The binder covers a patch of strands and neighbouring loops on a META domain-containing protein from Altericroceibacterium indicum, a surface that mixes nonpolar and positively charged side chains. All structures and binding effects here are computed predictions, not experimental results.

Target: MTNKTTKILLGLAPLLLAGCATNSQLTTGDSIRELAGTSWELLTPHTISGNTPKLEKGQYTITFGDNGQLFAKLDCNRGSAQWSQNVTSGGAGSLTISPVAMTKVMCPTGSLDTLLAKQLQDVRSYSISDGLLSLSLQPYGDTIIWRPIRK

Starting design, a 66-residue helical minibinder: GKSAEEILQEFLEEFAKKFSGSGTAAEAFENFNEFYEKYYPLLKENEDADEILWYIFMAALEALNQ

Folding the sequences together gives this model.
């Protein structure tokens, strides 16, 4: 039971509304936002060091917000960026992610937090196949594979 | 020690004061980061508290990017 959790969340909402204007970015036309409202957990990292760290559940996630914001849970750190896509075919297309603003807590040795923050900026395309999201990185086309999180 | 609920309450109260004074998204992110550095080590072992902190992070930054 999370009754006290609910009270904490209610305390945050009035602040957020008072501090910001809401801007609807609903764009009609040529772009279908397949990724909007979806969340993903890292399944297969791309590491250069040859070390393959054990991945814990929920340790590395990305969420594509409806308003063009990307939210990243990167181990002990949290990141934010902007994202945009153009669908080329059902389940694939271009994807651009801006530089990631990230919190500055020191994660345990071996964490992928900074590597993933950098790699997200290098994403240039995506594909969804068999329920998995593959992000392709410039310049060599390496991939990072993610599985869906159901909310 | 304090409970995770008490710690989250302190975080929300302190963050709300600083958030209302922020002029830019970058300033607001730095204010969040300051409180995140203070409170995350106290909350990281509690799954419920960690998840609530994640949702607070997303909600705060979504509002700032509007």
């Amino acid at each position: 039971m999370t009754n006290k959790t609910t009270k904490i969340l209610l305390g945050l909402a009035p602040l957020l509304l008072a501090g910001c204007a809401t801007n609807s970015q609903l764009t009609t036309g040529d772009s279908i936002r397949e990724l909007a409202g979806t969340s993903w957990e890292l399944l297969t990292p791309h590491t250069i060091s040859g070390n393959t760290p054990k991945l814990e559940k929920g340790q590395y996630t990305i969420t594509f917000g409806d308003n063009g914001q990307l939210f990243a849970k990167l181990d002990c750190n949290r990141g934010s960026a902007q994202w945009s896509q153009n669908v080329t075919s059902g389940g694939a297309g271009s994807l651009t992610i801006s530089p990631v603003a990230m919190t500055k807590v020191m994660c345990p040795t071996g964490s992928l937090d900074t590597l993933l923050a950098k790699q997200l900026q290098d994403v240039r395309s995506y594909s969804i196949s068999d329920g998995l999201l593959s992000l392709s990185l410039q310049p060599y086309g390496d991939t990072i594979i993610w599985r869906p999180i159901r909310k | 020690g304090k409970s995770a609920e008490e710690i989250l309450q302190e975080f929300l109260e302190e963050f709300a004061k600083k958030f209302s004074g922020s002029g830019t998204a970058a300033e607001a992110f730095e204010n969040f980061n300051e409180f995140y550095e203070k409170y995350y080590p106290l909350l990281k072992e509690n799954e419920d508290a960690d998840e609530i902190l994640w949702y607070i992070f997303m909600a705060a930054l979504e509002a700032l990017n509007q």

Every swap is made in the binder, starting from the best design so far, the incumbent.

## Round 1: M58I

M58, in helix 3, rests against target F71. With isoleucine there, predicted affinity is essentially unchanged, and the incumbent stays. The pose shifts but I58 still meets F71, suggesting that either nonpolar side chain can serve.

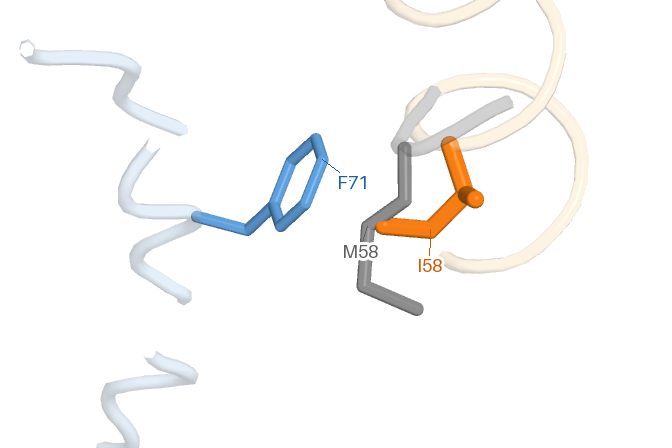
M58I beside target F71, with the old side chain in gray, the new one in orange and the target in blue. The close-ups each come from a single predicted structure, whose polar contacts are dashed; the discussion ignores those that don't recur across predictions.

## Round 2: L12I

L12, in helix 1, touches target I8. Predicted affinity increases sharply, and L12I is carried forward. I12 has no steady target contact, but the binder repositions: its F29 leaves target M102 and T103 for R78 and G79. The benefit is probably indirect, perhaps through altered helix packing.

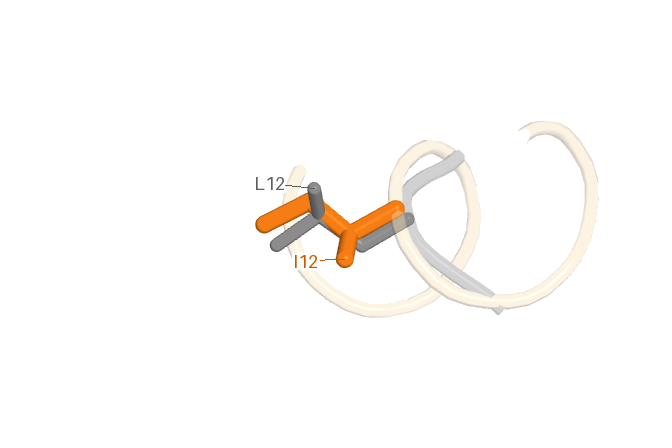
L12I, with the old binder laid onto the new pose and no target residue close enough to draw.

## Round 3: E51D, L61V, A63E

In helix 3, E51 forms a salt bridge with target K73, L61 touches target F71, and A63 has no steady partner. The variant is expected to be a stronger binder, and all three swaps are kept. The shorter D51 and V61 retain their partners, while E63 grazes target G11. In the shifted pose, binder F29 regains target M102 and binder Y36 gains target R78. No single swap can take the credit.

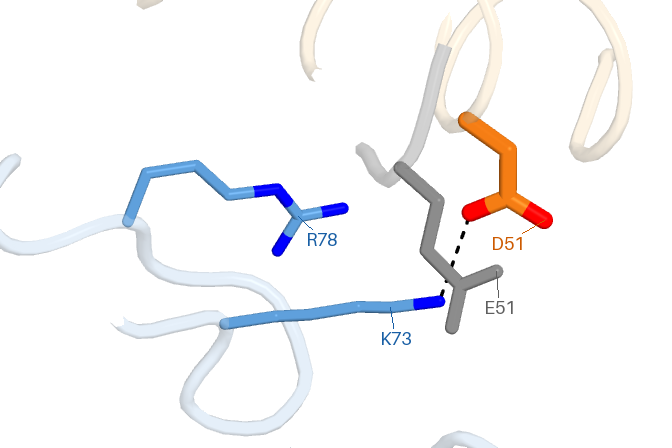
E51D with target K73 and R78, the old binder laid onto the new pose.

## Round 4: A16L

A16, in helix 1, touches target T5. Predicted affinity holds about level, so the swap is not kept. L16 finds no steady partner, and other contacts with the target's N-terminal stretch lapse, hinting that this region contributes little.

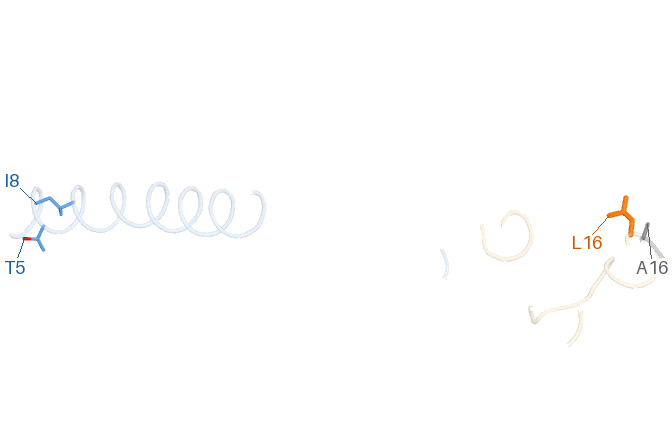
A16L with target T5 and I8.

## Round 5: Y36M

Y36, in helix 2, hydrogen-bonds to the backbone of target C76 and lies against target R78, T103 and V105. Methionine brings a steep decrease in predicted affinity and is discarded. The pose shifts, and M36 retains only R78. Tyrosine probably fits because its ring spans these side chains while its hydroxyl reaches the backbone.

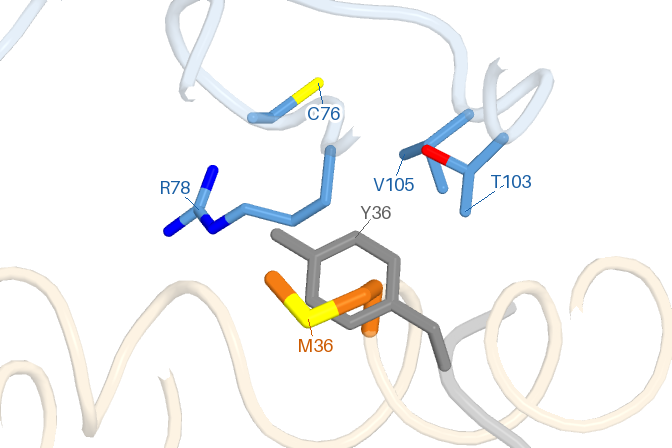
Y36M with target C76, R78, T103 and V105.

## Round 6: A59L

A59, in helix 3, touches target L12 and L15. This variant is expected to be a much weaker binder, and the incumbent stands. L59 keeps only L15, and binder F32 loses target R78 as the pose moves. That displacement may matter, but the local contacts do not explain so large a loss.

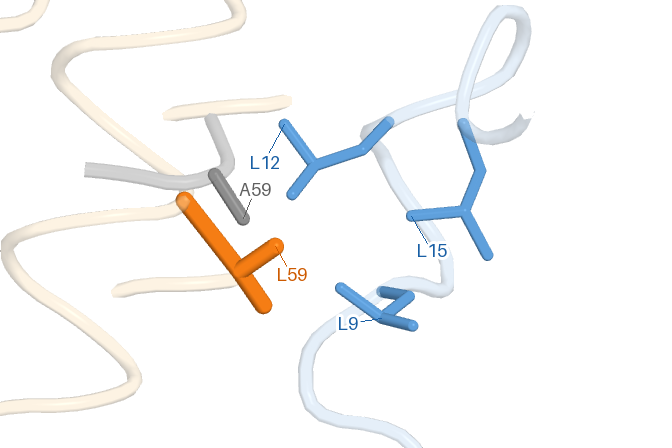
A59L with target L9, L12 and L15.

## Round 7: A25L, F32Y, Y36W

In helix 2, A25 touches target Q69, F32 touches target R78, and Y36 bridges target C76, R78, T103 and V105. Predicted affinity decreases greatly, so none of the swaps survives. L25 and Y32 keep their partners, but W36 loses R78 and the C76 hydrogen bond. That is a plausible cause, though the swaps cannot be separated.

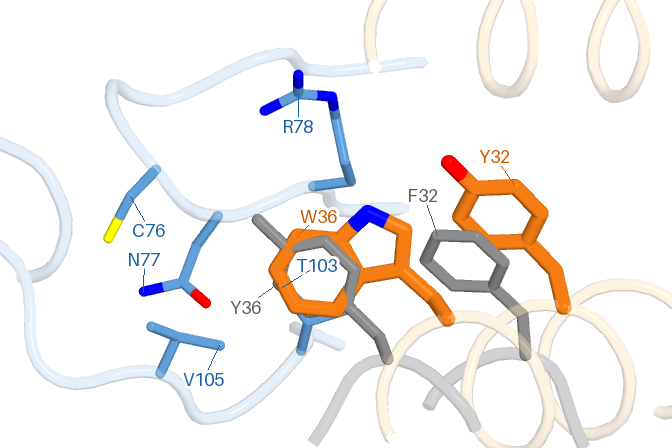
Y36W and F32Y with target C76, R78, T103 and V105.

## Round 8: E13Y, Y36F, A59Y

E13, in helix 1, has no steady target contact. Y36 holds its bond to target C76, and A59 touches target L12 and L15. A far weaker binder is expected, and the set is dropped. No reliable pose emerges. Phenylalanine lacks the hydroxyl that bonds to C76, but either new tyrosine could also be responsible.

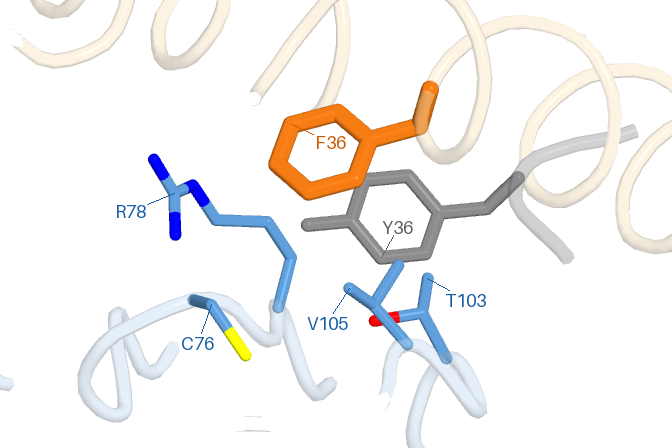
Y36F with target C76, R78, T103 and V105.

## Round 9: F29Y

F29, in helix 2, nestles among target R78, G79, S80, A101 and M102. Adding a hydroxyl makes predicted affinity plunge, so phenylalanine stays. The variant cannot be placed with confidence. The site may lack room for the hydroxyl, or bury it without a hydrogen-bond partner.

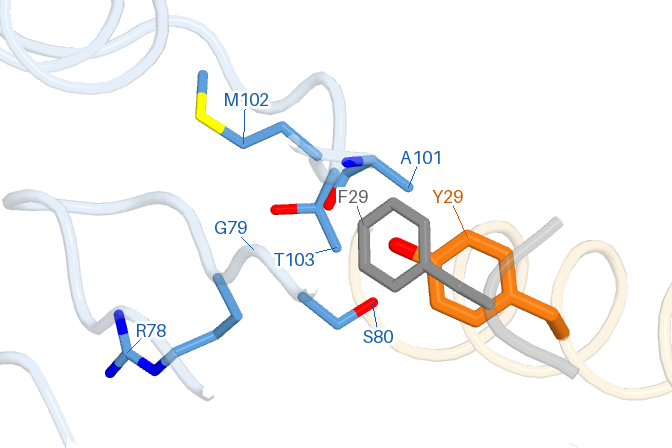
F29Y with target R78, G79, S80, A101 and M102.

## Round 10: I12A, N33A, M58F

I12 now touches target L9, N33 in helix 2 touches target T103, and M58 meets target F71. Predicted affinity decreases, leaving the incumbent in place. A12 has no steady contact, A33 only brushes T103, and F58 stays on F71 in a shifted pose. Lost packing at the alanines may contribute, but no swap is isolated.

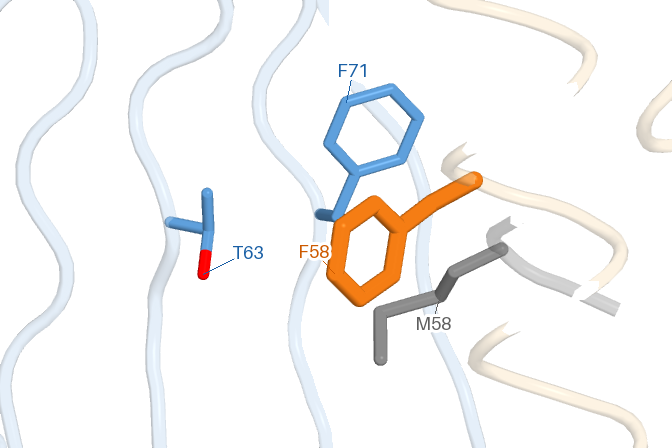
M58F with target T63 and F71.

## Round 11: F32H

F32 lies against target R78, where an aromatic face can favorably meet arginine's flat, charged end. With histidine, a much weaker binder is expected, and the swap is rejected. The pose becomes uncertain. A smaller, more polar ring probably covers this spot poorly.

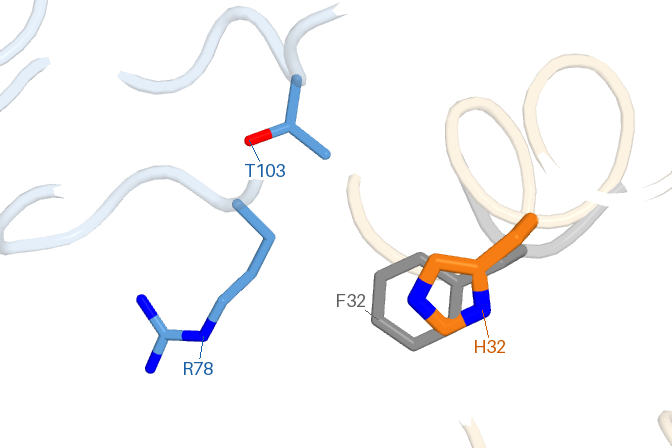
F32H with target R78 and T103, the variant laid onto the earlier design's pose.

## Round 12: N33S, W54F, A59K

N33 touches target T103, W54 in helix 3 covers target F71, A72 and R78, and A59 meets target L12 and L15. Predicted affinity scarcely changes, and the incumbent remains. The pose shifts: S33 skims T103, F54 keeps the tryptophan's partners, and K59 has no steady contact. Position 59 can evidently take a long side chain in this combination, although opposing effects could be cancelling.

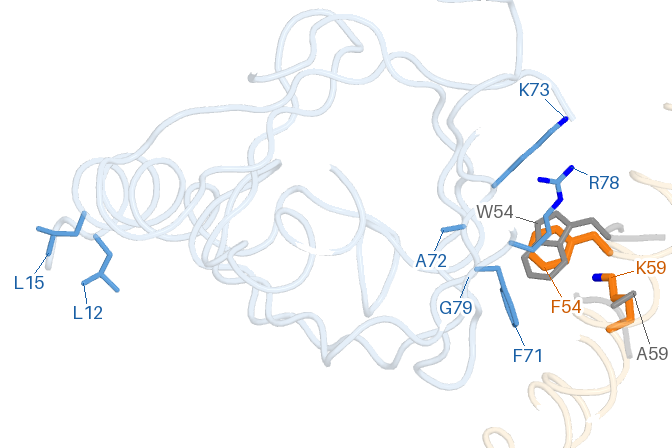
W54F and A59K with target L12, L15, F71, A72 and R78.

## Round 13: F32M

This swap replaces the ring of F32, lying on target R78, with a flexible nonpolar chain. Predicted affinity decreases heavily, so F32 stays. No dependable pose is found. Taken with histidine, this suggests that the position needs both a flat ring and nonpolar character.

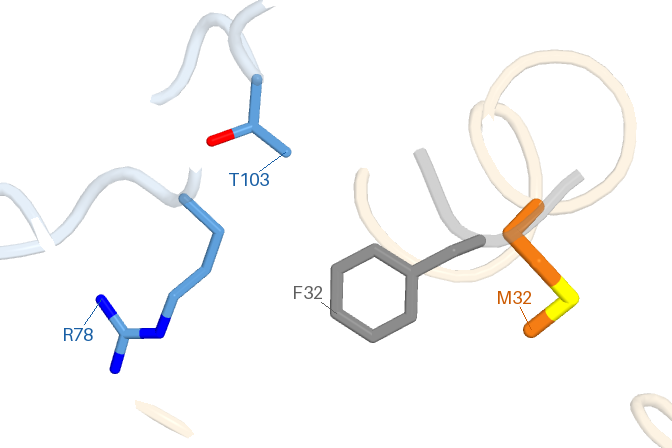
F32M with target R78 and T103, the variant laid onto the earlier design's pose.

## Round 14: D50V

D50, in helix 3, forms a salt bridge with target R78. The valine variant is expected to be a stronger binder and becomes the incumbent. V50 makes only glancing contact with R78, while binder D51 takes over the salt bridge. One acid may suffice here, and removing its neighbour may ease repulsion between them.

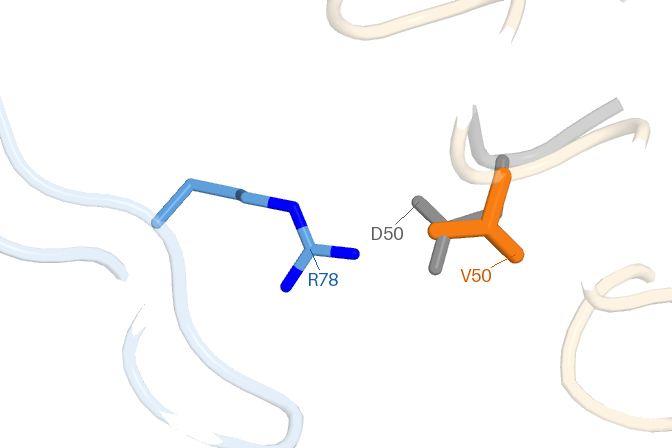
D50V with target R78.

## Round 15: W54F

W54 now covers target F71, R78 and G79. Predicted affinity drops steeply, and tryptophan is retained. F54 loses F71, and binder F29 slips off target R78 and S80. The smaller ring kept F71 in round 12, alongside other swaps and with D50 present, so its reach seems to depend on its surroundings.

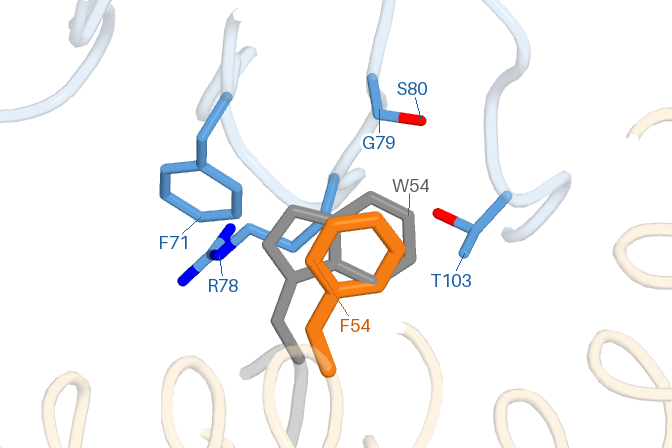
W54F with target F71, R78 and G79, the old binder laid onto the new pose.

## Round 16: Y36F, D51F, E62K

Y36 bonds to target C76, and D51 pairs with target K73 and R78. E62, in helix 3, touches target G65 and F71 and hydrogen-bonds to the backbone of target D66, despite their like charges. The result is expected to be a far weaker binder and is set aside. With no trustworthy pose, the cause is unclear, though removing both the hydroxyl and the salt-bridging acid is probably costly.

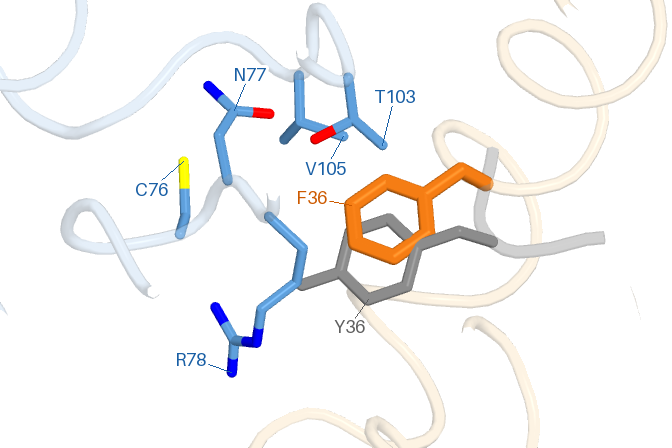
Y36F with target C76, R78, T103 and V105.

## Round 17: A16E, Y36F, N65D

A16 now lacks a steady partner, Y36 bonds to target C76, and N65 in helix 3 touches target N67. There is a large decrease in predicted affinity, and the incumbent holds. E16 reaches target T5 and I8, and D65 stays on N67. F36 keeps its side-chain contacts but loses the hydrogen bond, while binder F29 and F32 leave target R78. The missing hydroxyl is a likely contributor, though Y36F is never tested alone.

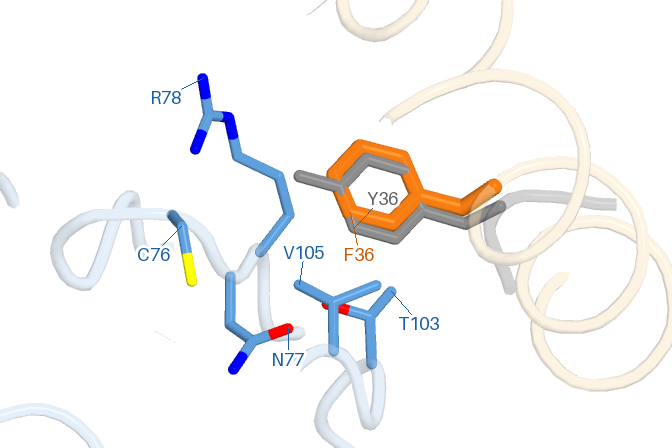
Y36F with target C76, R78, T103 and V105.

## What this target wants

The best design comes from round 14 and carries L12I, D50V, E51D, L61V and A63E. Its interface is confidently modelled, and it is expected to be a much stronger binder than the start.

Final design: GKSAEEILQEFIEEFAKKFSGSGTAAEAFENFNEFYEKYYPLLKENEDAVDILWYIFMAAVEELNQ

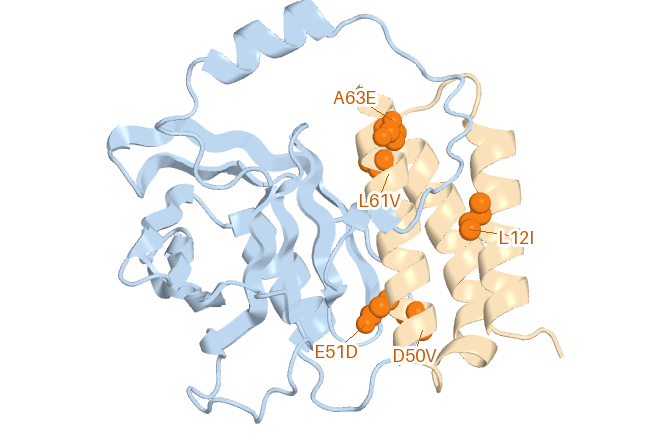
The final complex, with the target in pale blue, the binder in pale orange and side chains that differ from the start as orange spheres.

The predictions favor a cluster of binder aromatics around target R78. Phenylalanine suits positions 29 and 32, tyrosine at 36 adds a hydrogen bond to the target C76 backbone, and tryptophan at 54 most dependably reaches target F71. Binder Y40 extends the contact over target C76 and V105, though it is never varied.

On helix 3, the predictions favor nonpolar side chains at 57, 58 and 61 against target F71, with some latitude at 58. They also favor an acid at 51, facing target K73 and R78, with valine rather than a second acid at 50. Isoleucine is preferred to leucine at 12, apparently for indirect reasons.

The swaps to avoid are tyrosine at 29, histidine or methionine at 32, leucine at 59, and phenylalanine at 54 on its own. Replacing Y36 also looks risky, since every variant without it is predicted to bind far more weakly.